The target is shikimate kinase from Thermodesulfobacteriota.

Target sequence: MNIVLIGMAGAGKSSVGPVLAKSLARPFVDVDTLMEQDQGLSLQEIVDRKGQTAFRIYEEQTLLSLDLTGHVIATGGSAIYSELGIRHLKQSSHLVLLDVPLDLLEERVDDVDQRGLVRQDQQSFSSLYWERRPLYHRHADLIIDCSGKSITGICQVIVARLAMGSS

Starting minibinder sequence: MRRRRRRFSREEVAELLRDLVRYKAELFRREARRLARSHDAPAQVRQVFELILSDLERSVAFLLERLR

The predicted pose of the binder on its target:
Amino acid sequence: MNIVLIGMAGAGKSSVGPVLAKSLARPFVDVDTLMEQDQGLSLQEIVDRKGQTAFRIYEEQTLLSLDLTGHVIATGGSAIYSELGIRHLKQSSHLVLLDVPLDLLEERVDDVDQRGLVRQDQQSFSSLYWERRPLYHRHADLIIDCSGKSITGICQVIVARLAMGSS
Amino acid sequence: MRRRRRRFSREEVAELLRDLVRYKAELFRREARRLARSHDAPAQVRQVFELILSDLERSVAFLLERLR
Repeated sequence: MNIVLIGMAGAGKSSVGPVLAKSLARPFVDVDTLMEQDQGLSLQEIVDRKGQTAFRIYEEQTLLSLDLTGHVIATGGSAIYSELGIRHLKQSSHLVLLDVPLDLLEERVDDVDQRGLVRQDQQSFSSLYWERRPLYHRHADLIIDCSGKSITGICQVIVARLAMGSS
Repeated sequence: MRRRRRRFSREEVAELLRDLVRYKAELFRREARRLARSHDAPAQVRQVFELILSDLERSVAFLLERLR
């Protein structure tokens, strides 16, 4: 089984992911990094040069290309929109939501576009948060309250919660 | 450990096809609205439609390969 991290930009997927992977002696994959490597462009360059539609298509195709087990996988904030991509991952993964309150996310996010946030029609970060939250909660197998926790603390909670679910 | 490719039931495929079409239509609608302000809007909208259509065909093939 993989551990897939989902959540908003600024939730800590790219900070928690590598630390969690190391603590479990598992490889780490970041879908946004895979997209950048495949395209030879940053995520923002993909959006700027090829458009939002191309970005979302590449994102879904990247999710569908994953045939992994025993990995920790970080996803971009907009991956949650791809029902097919998420259902494909769930066949071999536990989906873990890094749940961070909006006010804390807004304090953390210095460059929302750079963290894989797909902006459409100049949508505010708060509007995006409320749009995506039902999707994250619908798909998550495990929801981690990240408020007031260190990266290490979050990893310990994830490991403990996954151990309780296994028998 | 061997990785195992799981299959979808016919009911799951039907669900996923509906969701897939809705998602691609939403992508098209949002992008077409954004492009409506460009001065090459008709050609750009056609290009986006062709991209989505090609990608939709790929996604459907992915689903059908995994039908039980």

All structures and effects on binding were computed rather than measured, with each outcome reflecting how a structure prediction model scored the interface.

## Variant 1: D55H

D55H was far inferior to the starting design by the score. In the binder's second helix, D55 had packed against target I57 and hydrogen-bonded to Q61, despite lying near the like-charged E60. Histidine removed that charge, but its bulkier ring may have fitted poorly, and no reliable binding pose was predicted.

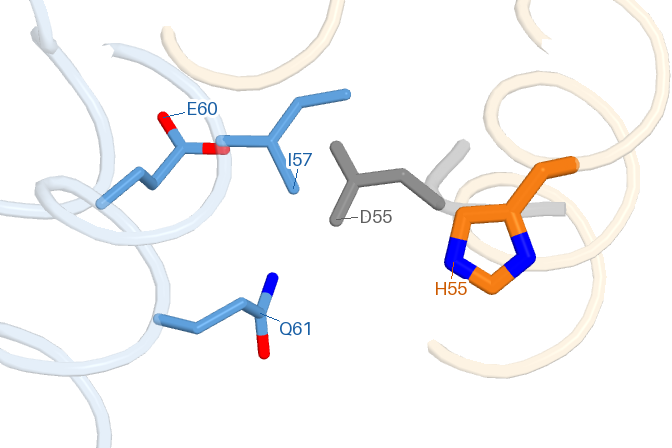
D55H is overlaid on the earlier pose near target I57, E60 and Q61, with the old side chain gray, the new one orange and target residues blue. Here and below, any dashes link polar atoms that lie close in one sampled model; only those that persist from model to model count as bonds in the text.

## Variant 2: F8Y

The score placed F8Y far below the starting design. F8, in the binder's N-terminal loop, had rested against target Q91. Tyrosine adds only a hydroxyl, yet the complex became uncertain, a result the contacts did not explain.

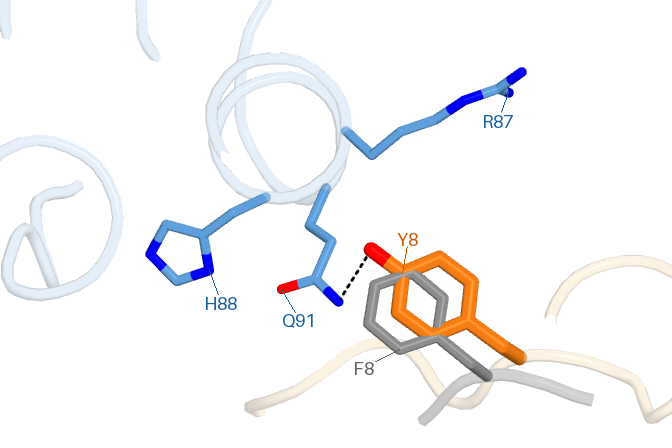
F8Y is shown with target R87, H88 and Q91.

## Variant 3: R3E+L27I+L51E

R3E+L27I+L51E scored as markedly inferior. Binder R3 had no stable target contact, whereas L27 in the first helix lay against target R56, and L51 in the second against A54 and I57. The variant could not be placed reliably. A carboxylate on that nonpolar patch was a plausible cause, although L51E was not tested alone.

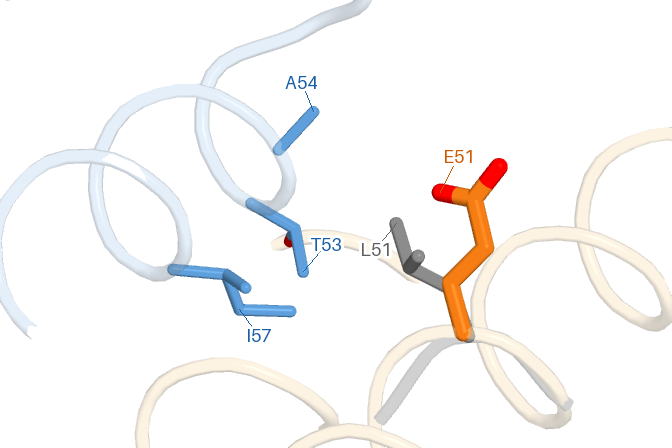
L51E is overlaid on the earlier pose beside target T53, A54 and I57.

## Variant 4: R3Y+R7Y+E31R

By the score, R3Y+R7Y+E31R was also much inferior. These binder positions had been peripheral: R3 had no lasting contact, R7 grazed target Q91, and E31 in the first helix brushed target Q52 and T53. Such light contacts did not account for the loss of a dependable pose, though the charge reversal at 31 may have contributed.

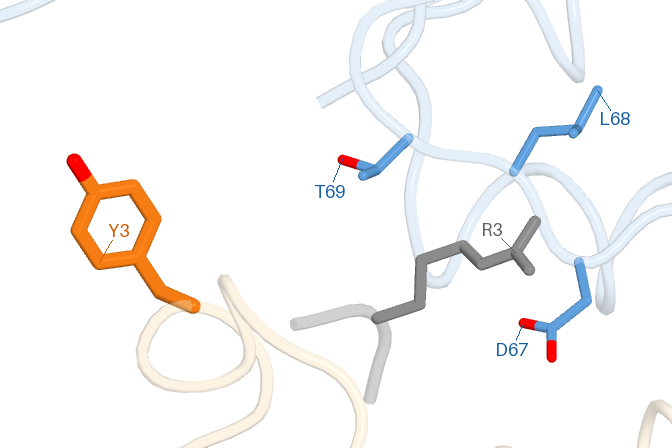
R3Y is overlaid on the earlier pose near target D67, L68 and T69.

## Variant 5: L20K

L20K was inferior by the score. In the binder's first helix, L20 had only skimmed target E60 and L84. Lysine formed a salt bridge with E60, but binder K24 lost its own, suggesting that the two lysines competed for one carboxylate. Binder L51 also lost its packing on target I57, and D55 its hydrogen bond to Q61. New contacts from binder L27 and E31 to target T53 did not compensate.

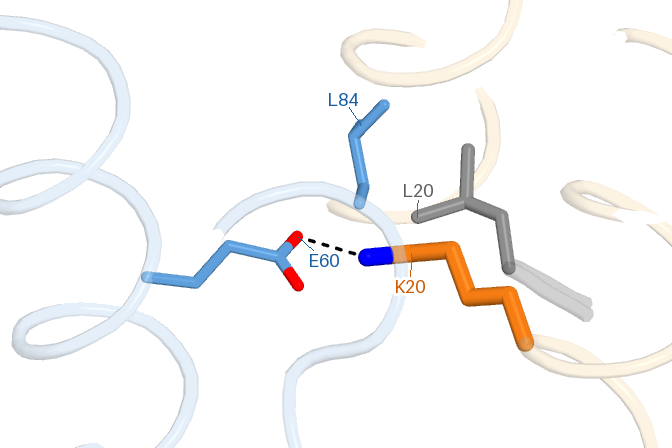
L20K is shown with target E60 and L84.

## Variant 6: R3I+Y23M+L63D

R3I+Y23M+L63D proved far inferior in score to the starting design. Binder Y23, in the first helix, had packed against target Y81 and S82, and L63, in the second, against L84; R3 had been free of the target. No pose was well supported. Losing the aromatic ring or placing a charge against a leucine could each have been responsible.

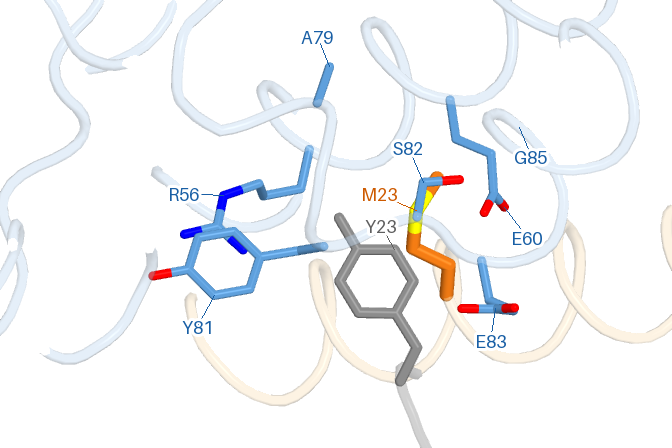
Y23M is overlaid on the earlier pose among target residues including R56, Y81 and S82.

## Variant 7: R30D+I52V+D55Q

The score rated R30D+I52V+D55Q as greatly inferior. Binder R30, in the first helix, had formed a salt bridge with target E131, which aspartate would be expected to repel. The other mutations shortened I52, which lay on target T53, and replaced D55 beside target I57 and Q61. The pose became unreliable, and the three effects could not be separated.

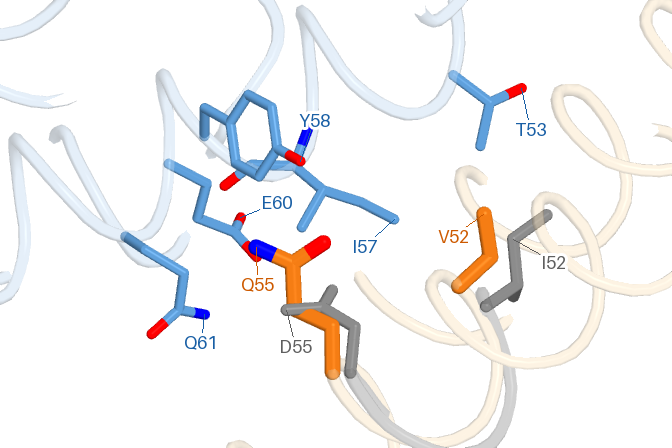
D55Q and I52V are overlaid on the earlier pose near target T53, I57, E60 and Q61.

## Variant 8: R6T+R30G+R58W

R6T+R30G+R58W was inferior by a wide margin in score. In the binder's loop, T6 packed against target Q91, which R6 had only grazed. In the second helix, W58 lay on target L64, whereas R58 had lain on Q61. G30 lost the salt bridge to target E131, and glycine also tends to destabilize helices, so this mutation may have outweighed the new packing.

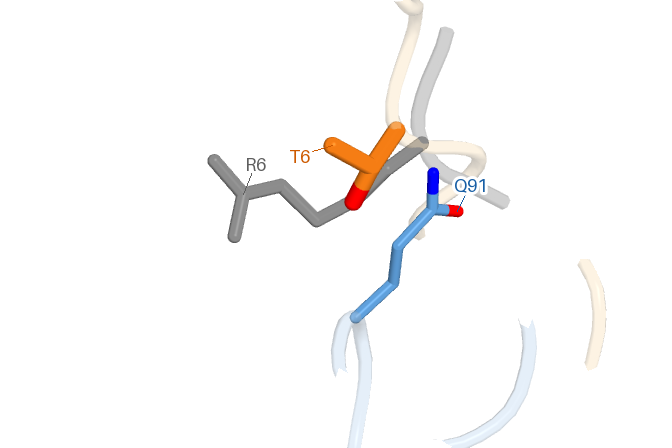
R6T is shown with target Q91.

## Variant 9: F62I

F62I scored as far inferior. F62, in the binder's second helix, had spanned target L64, L84 and H88. Isoleucine is also hydrophobic, but it is shorter and branched near the backbone, and probably could not cover the same surface. The predicted placement was uncertain.

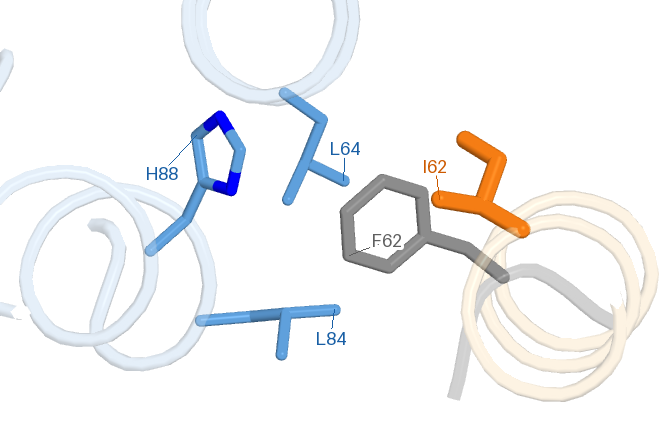
F62I is shown with target L64, L84 and H88.

## Variant 10: R30F

With R30F, the design was again much inferior by the score. Phenylalanine could not reproduce the binder arginine's salt bridge to target E131, and no dependable pose emerged. Like the earlier aspartate and glycine, it lacked the positive charge that this site appeared to favor.

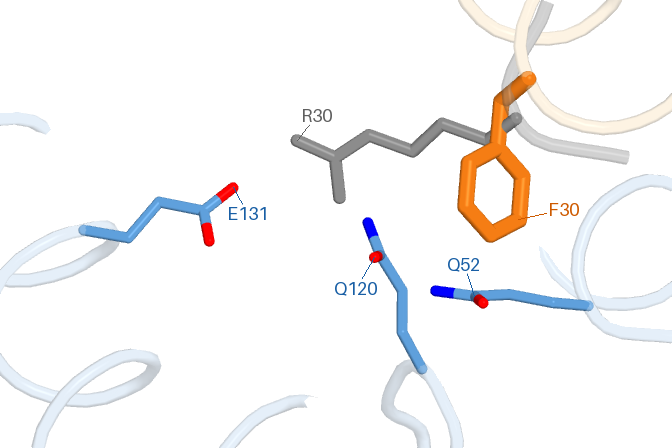
R30F is shown with target Q52, Q120 and E131.

## Variant 11: F62N

F62N was far inferior to the starting design by the score. A small polar amide replaced the binder ring that had covered target L64, L84 and H88, leaving the complex poorly defined. Together with F62I, this suggested that the site needed size and a flat shape as well as hydrophobicity.

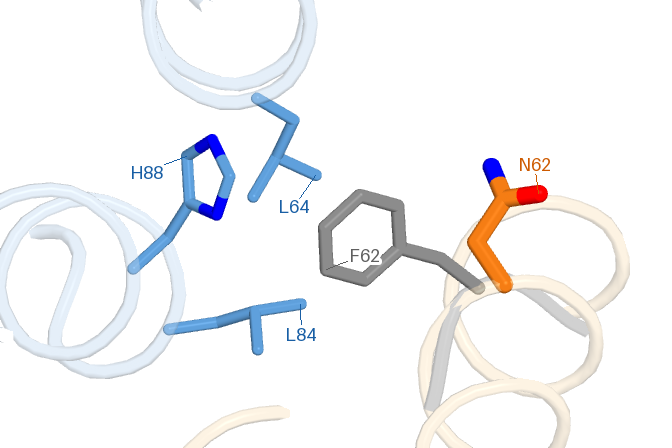
F62N is overlaid on the earlier pose beside target L64, L84 and H88.

## Variant 12: I52R

The score judged I52R strongly inferior. Binder I52 had provided compact nonpolar packing from the second helix against target T53. A long, charged arginine may have crowded this spot, and the binder could not be positioned with confidence.

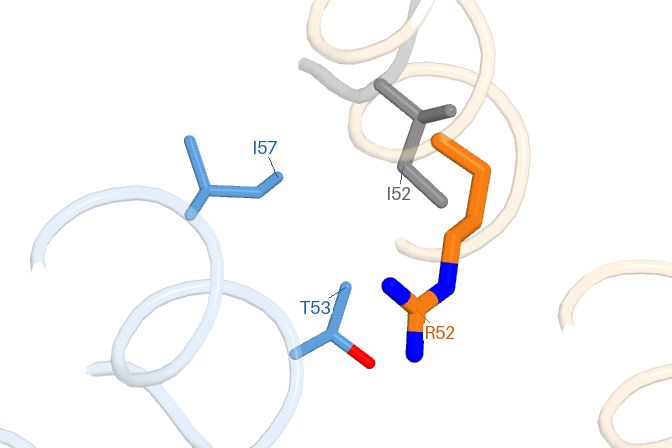
I52R is shown with target T53 and I57.

## Variant 13: E31L

E31L came out far inferior by the score, with no trustworthy pose. Binder E31 had only brushed target Q52 and T53, so its starting contacts explained little. It had hydrogen-bonded to T53 in the L20K variant, however, hinting at an acceptor role that neither leucine nor the earlier arginine could fill.

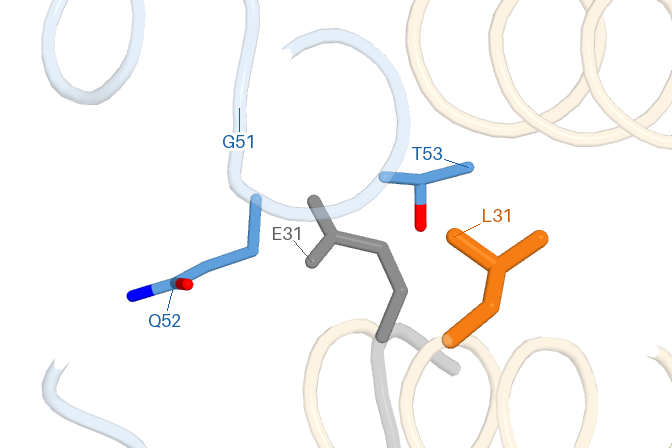
E31L is overlaid on the earlier pose near target G51, Q52 and T53.

## Variant 14: L20Q

L20Q was far superior by the score and became the working design. Where leucine had made only glancing contact, glutamine hydrogen-bonded to target E60 and packed against L84. Binder K24 kept its salt bridge to E60 and gained packing on target I57, while binder E31 gained hydrogen bonds to the backbone and side chain of target T53. Those E31 bonds had also appeared with L20K, so the likelier distinction was that a neutral amide could share E60 with K24.

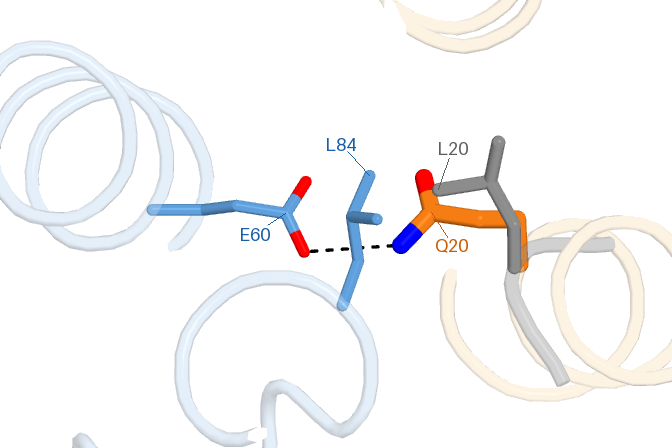
L20Q is shown with target E60 and L84.

## Variant 15: R6P+D19A+I52V

Added to the working design, R6P+D19A+I52V was superior by the score, and all three mutations were carried forward. Binder P6 kept the packing on target Q91 and may have stiffened the loop. A19, in the first helix, still packed against target E83, without the acidic group that had lain near it in the starting design. V52 retained only light contact with target T53.

Elsewhere, binder E12 gained a salt bridge to target R87 and binder Y23 gained packing on target R56, while binder D55 lost its hydrogen bond to Q61. No single mutation could be credited.

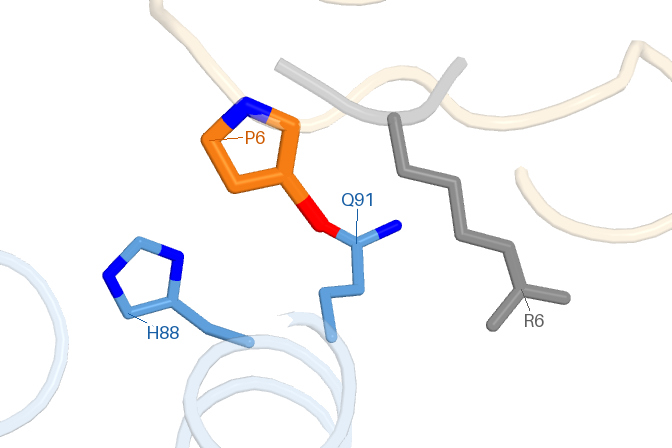
R6P is shown with target H88 and Q91.

## Variant 16: R7P+F8Y+R58K

R7P+F8Y+R58K was comparable to the working design by the score and was not retained. Binder R7 had made a backbone hydrogen bond to target Q91, which disappeared with proline. Y8 packed against target R87 and Q91 as F8 had, and K58 grazed target Q61, where R58 had grazed both I57 and Q61. Binder R30 also lost a salt bridge to target D121. The tolerance of F8Y here, unlike in variant 2, suggested that its effect depended on the surrounding sequence.

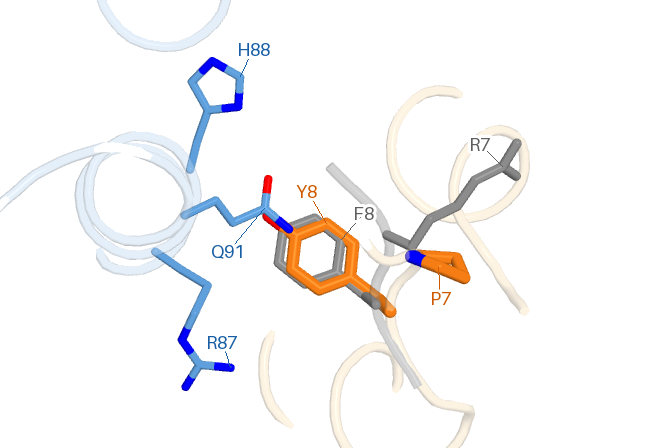
F8Y and R7P are shown with target R87, H88 and Q91.

## Final design and target preferences

The best design was variant 15, carrying R6P+D19A+L20Q+I52V. It was far superior to the starting design by the score, and its interface was predicted with confidence.

Final sequence: MRRRRPRFSREEVAELLRAQVRYKAELFRREARRLARSHDAPAQVRQVFELVLSDLERSVAFLLERLR

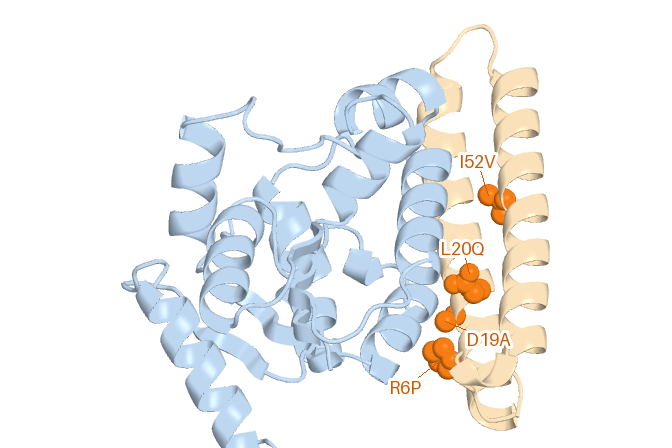
The final complex is shown with the target pale blue, the binder pale orange and side chains that differ from the start as orange spheres.

The predictions favored a neutral hydrogen-bonding side chain at binder position 20, where glutamine shared target E60 with binder K24. They also favored phenylalanine at 62 across target L64, L84 and H88, arginine at 30 facing target D121 and E131, and glutamate at 31 bonding to target Q52 and T53. Aspartate was preferred at 55, beside target I57, and a compact nonpolar residue at 52.

Other modelled contacts were not tested individually. Binder L16, Y23, L27, V48, L51 and L63 supplied packing, binder E12 and E15 paired with target R87, and binder residues 6 to 8 lay against target Q91.

The predictions argued against a second lysine beside target E60, a smaller side chain at binder position 62, loss of the charge at 30 or 31, histidine at 55 and arginine at 52. Acidic residues at 51 and 63 also looked unfavorable, although they were tried only in combination with other mutations.